The target is a response regulator transcription factor from Streptosporangiaceae.

Target sequence (residues cited without a prefix): MASSIAVSDRDLNILTLLAAGFSTELIARHLYVSKPTAAEHCGRLFARFGCKNRTELVAYAYAHGLLETGVWPPHAARQAQQRTWAETLP

Starting antibody Fv (heavy chain H: and light chain L:, each numbered sequentially): VH: EVQLQQSGPELVKPGASVKISCKASGYTFTNDAINWVKQSHGKSLEWIGDIGTGNGYTSYNQKFKARATLTVDKSSSTAYMELRSLTSEDSAVYYCVKESRLSPYAPVMEVWGTGTTVTVSS VL: DIVMTQSPASLAVSLGQRATISCRASKSLPAAYSLLLHWYQQKPGQPPKLLIYLISNLLSGVPVRFSGSGSGTDFTLNIHPVEEEDVATYYCQHIDDDSITFGSGTKLEIK

Here is the predicted structure of the unmutated complex.
């Protein structure tokens, strides 16, 4: 059985913070975890979606409707929490 | 209603330690971090550190890192700050502060405790 | 480390007039980091109380006569019209990667 990639509320929060340009240090503070643990969360997102870096991941997230377009500061799209990212990937 | 009730005033000698308690009520204690803030007479506020009440992870202002220890007791919904090697410059009011997730970016220090006055007499 | 400088240190304003309190960061902040600017009110003998978060958002229950604005390095708290219960010290706060920094405070009095 092929595994699917799920997008959690934590993943959406991380994507929002990355899109806002926050450092791994501030992401760690937001999640109440160590900097290495925050970096690990980000790295898993990069690997899950086949992205090389933050720029590609953020662009990918916008393209797949996970982040609301046309707004500043960035925030998760309202529909994103109702579906898994794995189910919507090409 | 969210409340943070702090322990009473402390009068201590230089070189001693103090441990201040902060009992939380009115919310799920493990959901939000507790910060500690120092206020000296008529001076601006200084952040000491914070503790994630669910996982115990701590961050400290480098100025206090060698002398401060933050802990929690989940069963009593109580946060603690211990400050060691006290000097007269540590005489201040100390606050615990609950963070709230008022935005998707960073938690905000919303609810402040009653304050604990520490006086270090020489 | 970022230093937050408030001005003026004290301010006397007539009832019904406008009070303007400034908070300046010691270095330029990227757009997202400039959002992490909050304002607190502290009345004598009381703990600080959050008024405004993320530059301009009023906490529930805070009167609309309080407002916040700013960007980059310069941020402002405005109170209009000033009322007697506004006598307090006001602090800005900024959050950076490893530091949480408060301004030096501005004491507001009624003249």
């Amino acid at each position: 059985m092929a595994s699917s990639i799920a997008v959690s509320d934590r993943d959406l929060n991380i994507l929002t913070l990355l899109a806002a340009g926050f450092s791994t240090e501030l992401i760690a503070r937001h999640l109440y975890v160590s900097k290495p643990t925050a970096a690990e969360h980000c790295g898993r997102l990069f690997a899950r979606f086949g992205c090389k870096n933050r720029t590609e991941l953020v662009a990918y997230a916008y393209a797949h409707g996970l982040l609301e377009t046309g707004v500043w500061p960035p925030h998760a799209a309202r529909q994103a929490q109702q579906r898994t990212w794995a189910e919507t990937l090409p | 209603e969210v409340q943070l009730q702090q322990s009473g005033p402390e009068l201590v000698k230089p070189g001693a330690s103090v441990k201040i308690s902060c009992k939380a009520s009115g919310y799920t204690f493990t959901n939000d971090a507790i910060n500690w803030v120092k206020q000296s007479h008529g001076k601006s506020l200084e952040w000491i550190g914070d503790i994630g009440t669910g996982n115990g992870y701590t961050s400290y202002n480098q100025k206090f890192k060698a002398r401060a220890t933050l802990t929690v007791d989940k069963s009593s919904s109580t946060a603690y700050m211990e400050l060691r090697s006290l000097t007269s410059e540590d005489s201040a009011v100390y606050y615990c502060v609950k963070e709230s997730r008022l935005s998707p970016y960073a938690p905000v220090m919303e609810v402040w405790g009653t304050g604990t006055t520490v006086t270090v007499s020489s | 480390d970022i230093v937050m400088t408030q001005s003026p240190a004290s301010l006397a304003v007539s009832l019904g007039q406008r009070a303007t309190i400034s908070c300046r960061a010691s270095k330029s902040l990227p757009a997202a980091y400039s959002l992490l600017l909050h304002w607190y009110q502290q009345k004598p003998g009381q703990p600080p109380k959050l008024l405004i978060y993320l530059i301009s958002n009023l906490l529930s229950g805070v009167p609309v006569r309080f407002s916040g604005s700013g960007s980059g390095t310069d941020f402002t708290l405005n109170i209009h019209p000033v009322e007697e219960e506004d006598v307090a010290t006001y602090y800005c706060q900024h959050i950076d990667d490893d530091s949480i920094t408060f301004g030096s405070g501005t004491k507001l009095e009624i003249k």

All structures and binding outcomes here are predictions from computer-built interfaces, not measurements.

Step 1. H:P107, in CDR-H3, rests against the target's H30 and Y32. What does H:P107→T do?

Prediction: The mutant outperforms the starting design in silico and becomes the parent, the design that further mutations build on. Threonine keeps only the H30 contact, and H:E99 loses its hydrogen bond to Y32, so the contacts do not explain the gain.

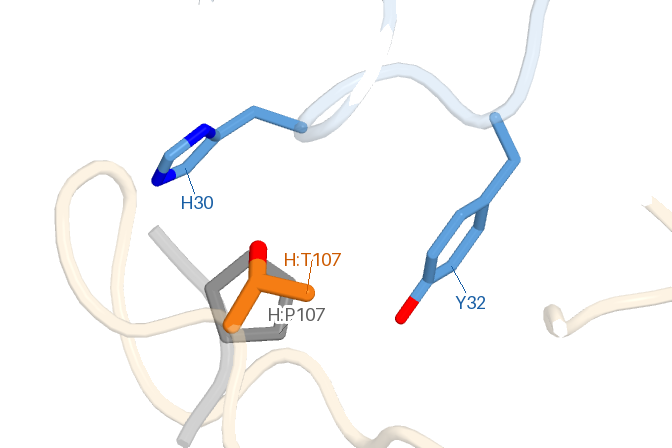
H:P107→T beside H30 and Y32, with the old side chain gray, the new one orange and target residues blue. The close-ups each come from a single predicted structure, whose polar contacts are dashed; only those that persist from model to model count as bonds in the text.

Step 2. H:R101 lies against Y32, while L:D96 in CDR-L3 grazes L26 and R29. How does H:R101→E/L:D96→N fare?

Prediction: It underperforms the parent in silico. Glutamate leaves Y32 and only brushes N13, and asparagine grazes L26 alone, though H:E99 regains its hydrogen bond. Losing arginine's contact with the aromatic ring may matter, but either mutation could be responsible.

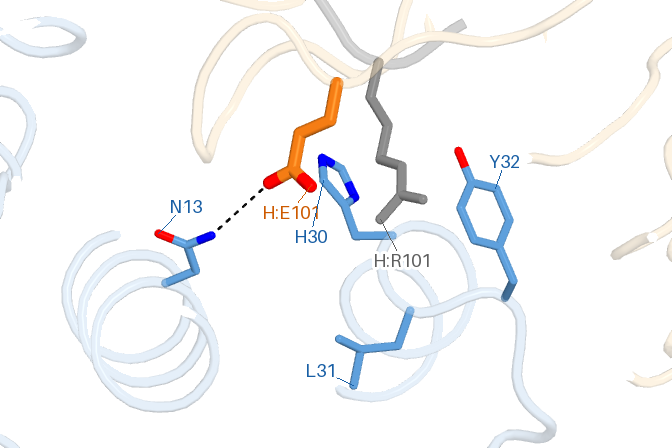
H:R101→E with N13, H30, L31 and Y32.

Step 3. H:R101 touches Y32, and H:P104 skims N13, L17 and H30. H:Y105 nestles among T16, L17, A20, F22, P73 and P74, hydrogen-bonding to the P74 backbone and, through its own backbone, to H30. What follows from H:R101→I/H:P104→K/H:Y105→F?

Prediction: The combination is severely damaging. Isoleucine still meets Y32, lysine reaches N13, and phenylalanine preserves everything but the P74 hydrogen bond. H:T107 loses H30. A charged lysine may sit poorly near L17, though its effect is not isolated.

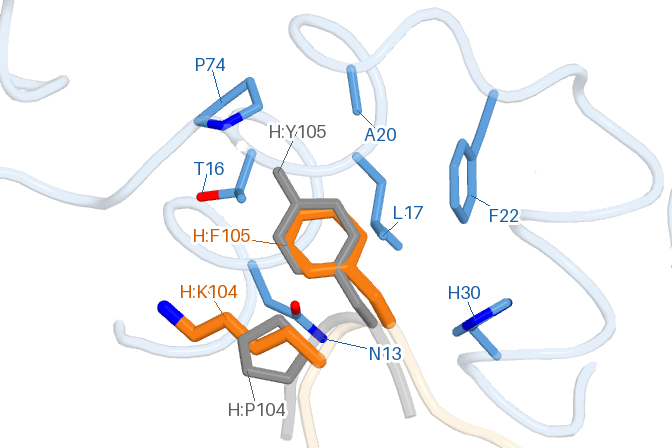
H:Y105→F and H:P104→K with N13, T16, L17, A20, F22, H30 and P74.

Step 4. H:N31 in CDR-H1 lightly touches Y32, as H:A106 does H30 and L:I95 does L26 and R29. What about H:N31→I/H:A106→R/L:I95→L?

Prediction: This variant underperforms in silico. Isoleucine finds no steady partner, arginine lies against H30 and Y32 with a backbone hydrogen bond to H30, and leucine meets L26. H:Y57 and H:E99 gain Y32 contacts, but L:A32 loses W72 and L:Y33 its bond to the S23 backbone. These CDR-L1 losses may outweigh the gains.

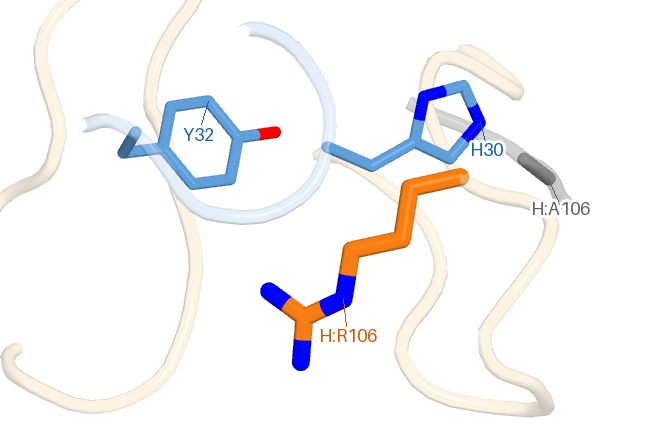
H:A106→R with H30 and Y32.

Step 5. L:D97 hydrogen-bonds to S23 but sits near the like-charged E25. What is the effect of L:D97→F?

Prediction: The swap is highly damaging. Phenylalanine merely brushes S23, E25, L26 and R29, and L:A32 loses W72. A small hydrogen-bonding group apparently suits this polar spot better than a ring, despite the charge repulsion.

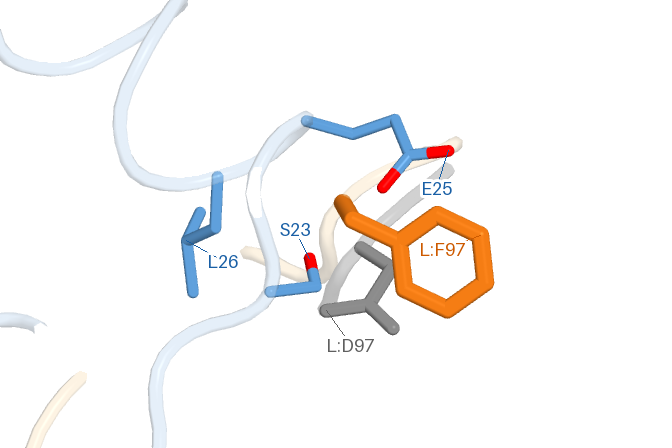
L:D97→F with S23, E25 and L26.

Step 6. L:Y33 covers F22 and L26 and hydrogen-bonds to the S23 backbone. L:L36 also touches F22, and L:I100 touches R29. How does L:Y33→K/L:L36→I/L:I100→L compare?

Prediction: It underperforms by a wide margin in silico. Isoleucine retains F22, but lysine only skims L26 and leucine only skims R29. Losing the tyrosine, which supplies both a hydrophobic face and a hydrogen bond, probably contributes.

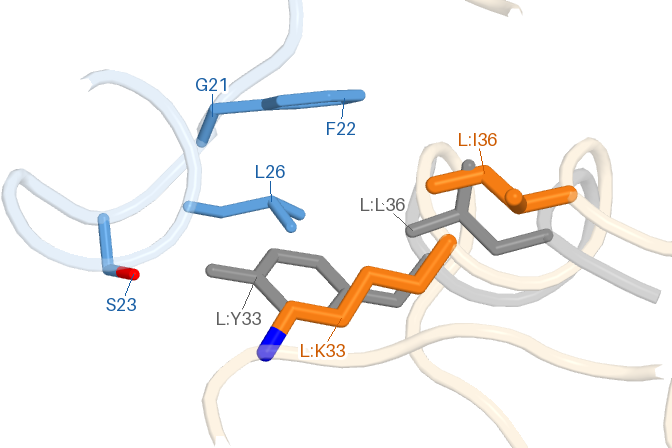
L:Y33→K and L:L36→I with G21, F22, S23 and L26.

Step 7. H:T107 contacts H30, L:Y33 spans F22, S23 and L26, and L:L35 leans on P73. What comes of H:T107→L/L:Y33→S/L:L35→I?

Prediction: The set is damaging. Leucine extends to R29 and Y32, H:E99 regains its hydrogen bond, and isoleucine keeps P73. Serine, however, has no lasting contact, while L:A31 loses W72 and L:A32 loses A20 and W72. The tyrosine may help seat the whole CDR-L1 loop.

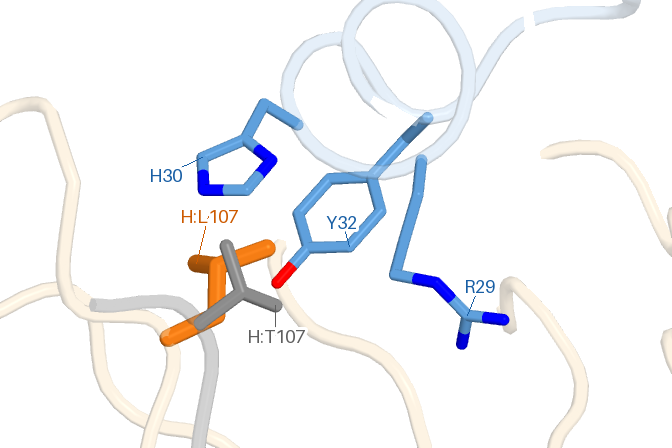
H:T107→L with R29, H30 and Y32.

Step 8. L:D96 has only glancing contact with L26 and R29. What happens with L:D96→I?

Prediction: On its own, this mutation is severely damaging. Isoleucine makes no stable target contact, H:T107 loses H30 and L:A32 loses W72, although H:E99 bonds to Y32 again. The contacts explain little, but a polar side chain here may support the shape of CDR-L3.

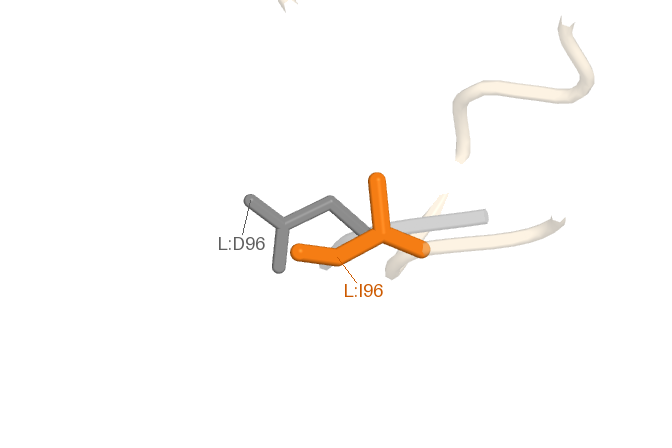
L:D96→I, with no target residue close enough to draw.

Step 9. H:N55 in CDR-H2 hydrogen-bonds to the Y32 backbone, and H:Y105 fills its pocket around L17, F22 and P73. Where does H:N55→D/H:Y105→G land?

Prediction: The pair underperforms in silico. Aspartate loses the hydrogen bond and only grazes Y32, V33 and S34, while glycine scarcely reaches L17 and H30. Emptying a largely hydrophobic pocket is the likelier cost.

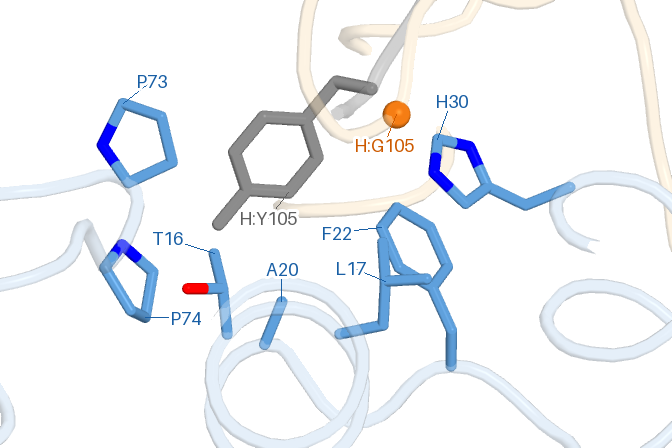
H:Y105→G with T16, L17, A20, F22, H30, P73 and P74.

Step 10. H:A33 sits against Y32, L:Y33 against F22, S23 and L26, and L:L35 against P73. What does H:A33→E/L:Y33→G/L:L35→I bring?

Prediction: The change is heavily damaging. No reliable binding arrangement emerges, so new contacts cannot be assigned. Crowding Y32 with a charge while removing the ring from F22 could disturb both sides of the interface.

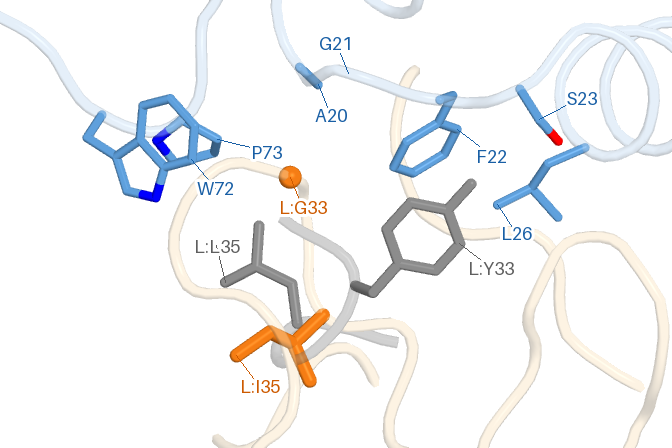
L:Y33→G and L:L35→I, laid onto the parent's pose, with A20, G21, F22, S23, L26, W72 and P73.

Step 11. L:A31 touches W72, in a target loop. How does L:A31→F perform?

Prediction: It underperforms the parent in silico. Phenylalanine still contacts W72, and L:D97 gains a backbone hydrogen bond to R29. The contacts leave the decline unexplained, though a large ring may fit poorly here.

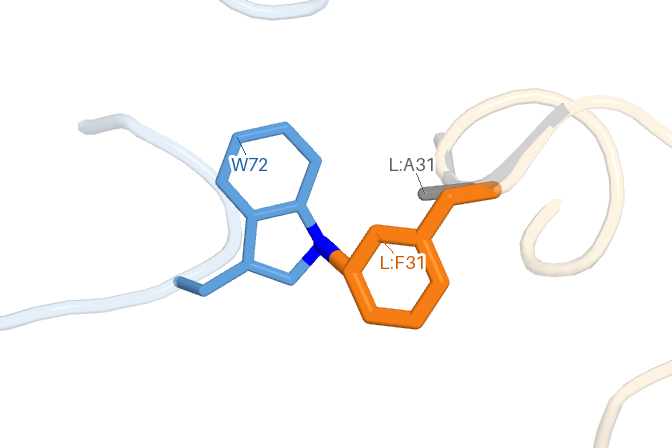
L:A31→F with W72.

Step 12. H:N55 bonds to the Y32 backbone, H:Y57 lies on S34, and H:Y105 occupies its pocket, bonded to H30 and P74. What is the result of H:N55→Q/H:Y57→F/H:Y105→F?

Prediction: The trio is tolerated, with no clear gain, so the parent stays. Glutamine trades its hydrogen bond for contact with V33, H:F57 spreads over Y32, V33 and S34, and H:F105 loses only the P74 bond. The ring at H:105 seems to matter more than its hydroxyl, which points to the other mutations in step 3.

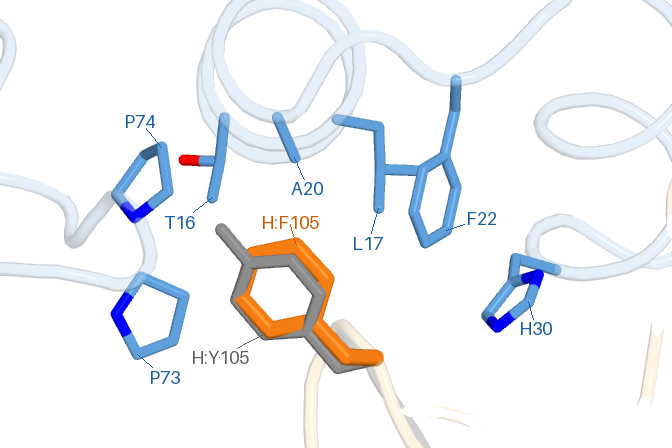
H:Y105→F with T16, L17, A20, F22, H30, P73 and P74.

Step 13. H:G52 in CDR-H2 has no steady target contact, and H:P104 just skims N13, L17 and H30. What do we get from H:G52→V/H:P104→V?

Prediction: The pair is advantageous and becomes the new parent. H:V52 meets Y32 and H:V104 settles against the helix bearing N13, T16 and L17, although L:A32 loses W72. Compact nonpolar side chains probably fill spare room, but neither mutation can be credited alone.

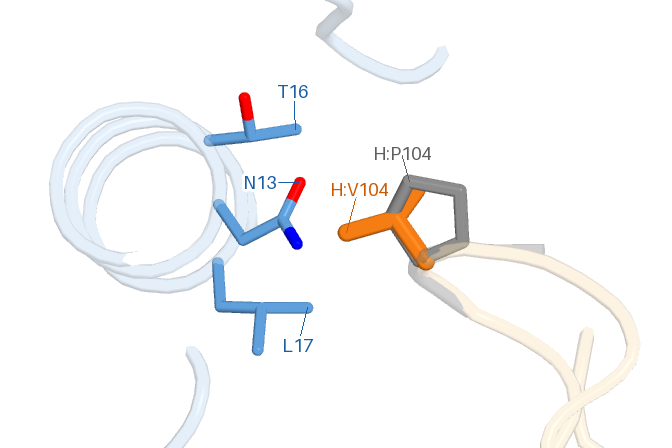
H:P104→V with N13, T16 and L17.

Step 14. H:E99 rests on Y32, H:S100 grazes it, and L:A31 contacts W72. How does H:E99→D/H:S100→T/L:A31→P turn out?

Prediction: It outperforms the parent in silico, and all three mutations carry forward. Each new residue keeps its predecessor's contact, so the cause is unclear. Shorter or more constrained residues might steady the loops.

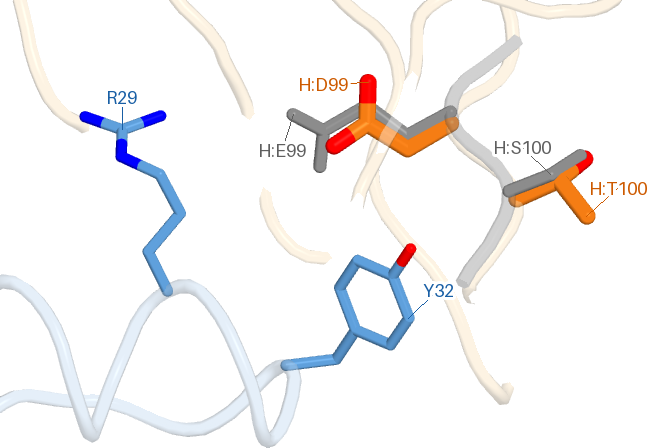
H:E99→D and H:S100→T with R29 and Y32.

Step 15. H:N55 now only brushes S34, and L:D96 still grazes L26 and R29. What does H:N55→S/L:D96→T do?

Prediction: Both are tolerated together, leaving performance about level and the parent in place. Serine has no steady contact, threonine grazes the same residues as aspartate, and H:V52 gains V33. Threonine's polarity may explain the contrast with isoleucine in step 8.

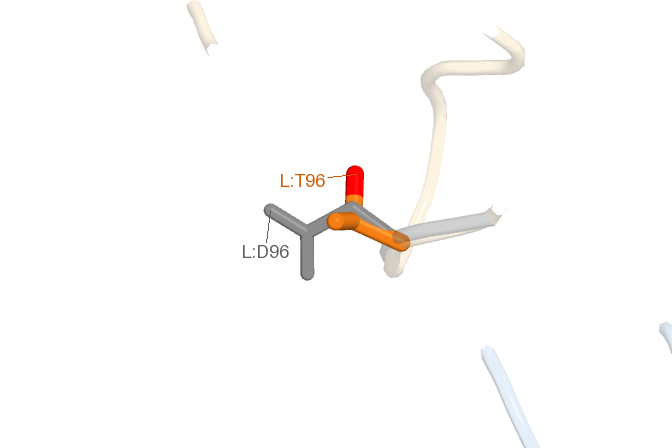
L:D96→T, with no target residue near enough to show.

The best design comes from step 14 and carries H:G52→V/H:E99→D/H:S100→T/H:P104→V/H:P107→T/L:A31→P. It far outperforms the start in silico, with a confidently modelled interface.

Final sequence: VH: EVQLQQSGPELVKPGASVKISCKASGYTFTNDAINWVKQSHGKSLEWIGDIVTGNGYTSYNQKFKARATLTVDKSSSTAYMELRSLTSEDSAVYYCVKDTRLSVYATVMEVWGTGTTVTVSS VL: DIVMTQSPASLAVSLGQRATISCRASKSLPPAYSLLLHWYQQKPGQPPKLLIYLISNLLSGVPVRFSGSGSGTDFTLNIHPVEEEDVATYYCQHIDDDSITFGSGTKLEIK

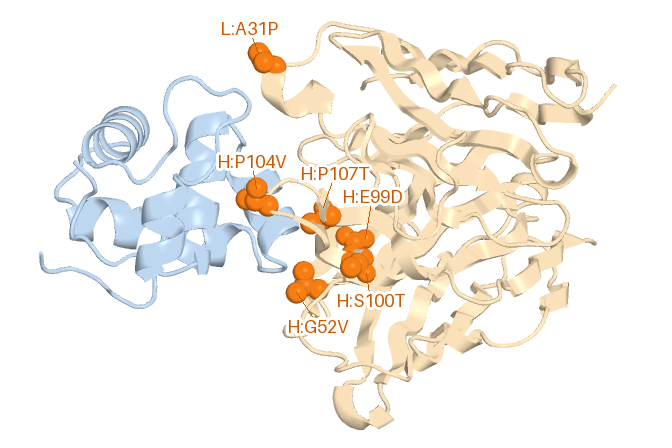
The final complex, with the target pale blue, the binder pale orange and side chains that differ from the start as orange spheres.

For this target, the predictions favor two aromatic anchors: tyrosine or phenylalanine at H:105, in the pocket formed by T16, L17, A20, F22, P73 and P74, and tyrosine at L:33, across F22, S23 and L26. They favor compact nonpolar residues at H:104 against the N13 helix and at L:31 against W72, with threonine at H:107 beside H30. The target's Y32 is surrounded by H:A33, H:V52, H:D99 and H:R101. Polar contacts complete the modelled site, with H:D50 forming a salt bridge to R29 and L:D97 bonding to S23.

The predictions disfavor bulky hydrophobic replacements at L:31, L:96 and L:97. They also caution against removing either anchor or replacing H:R101, though those changes were tested only in combinations. Extra contacts alone do not reliably improve predicted binding.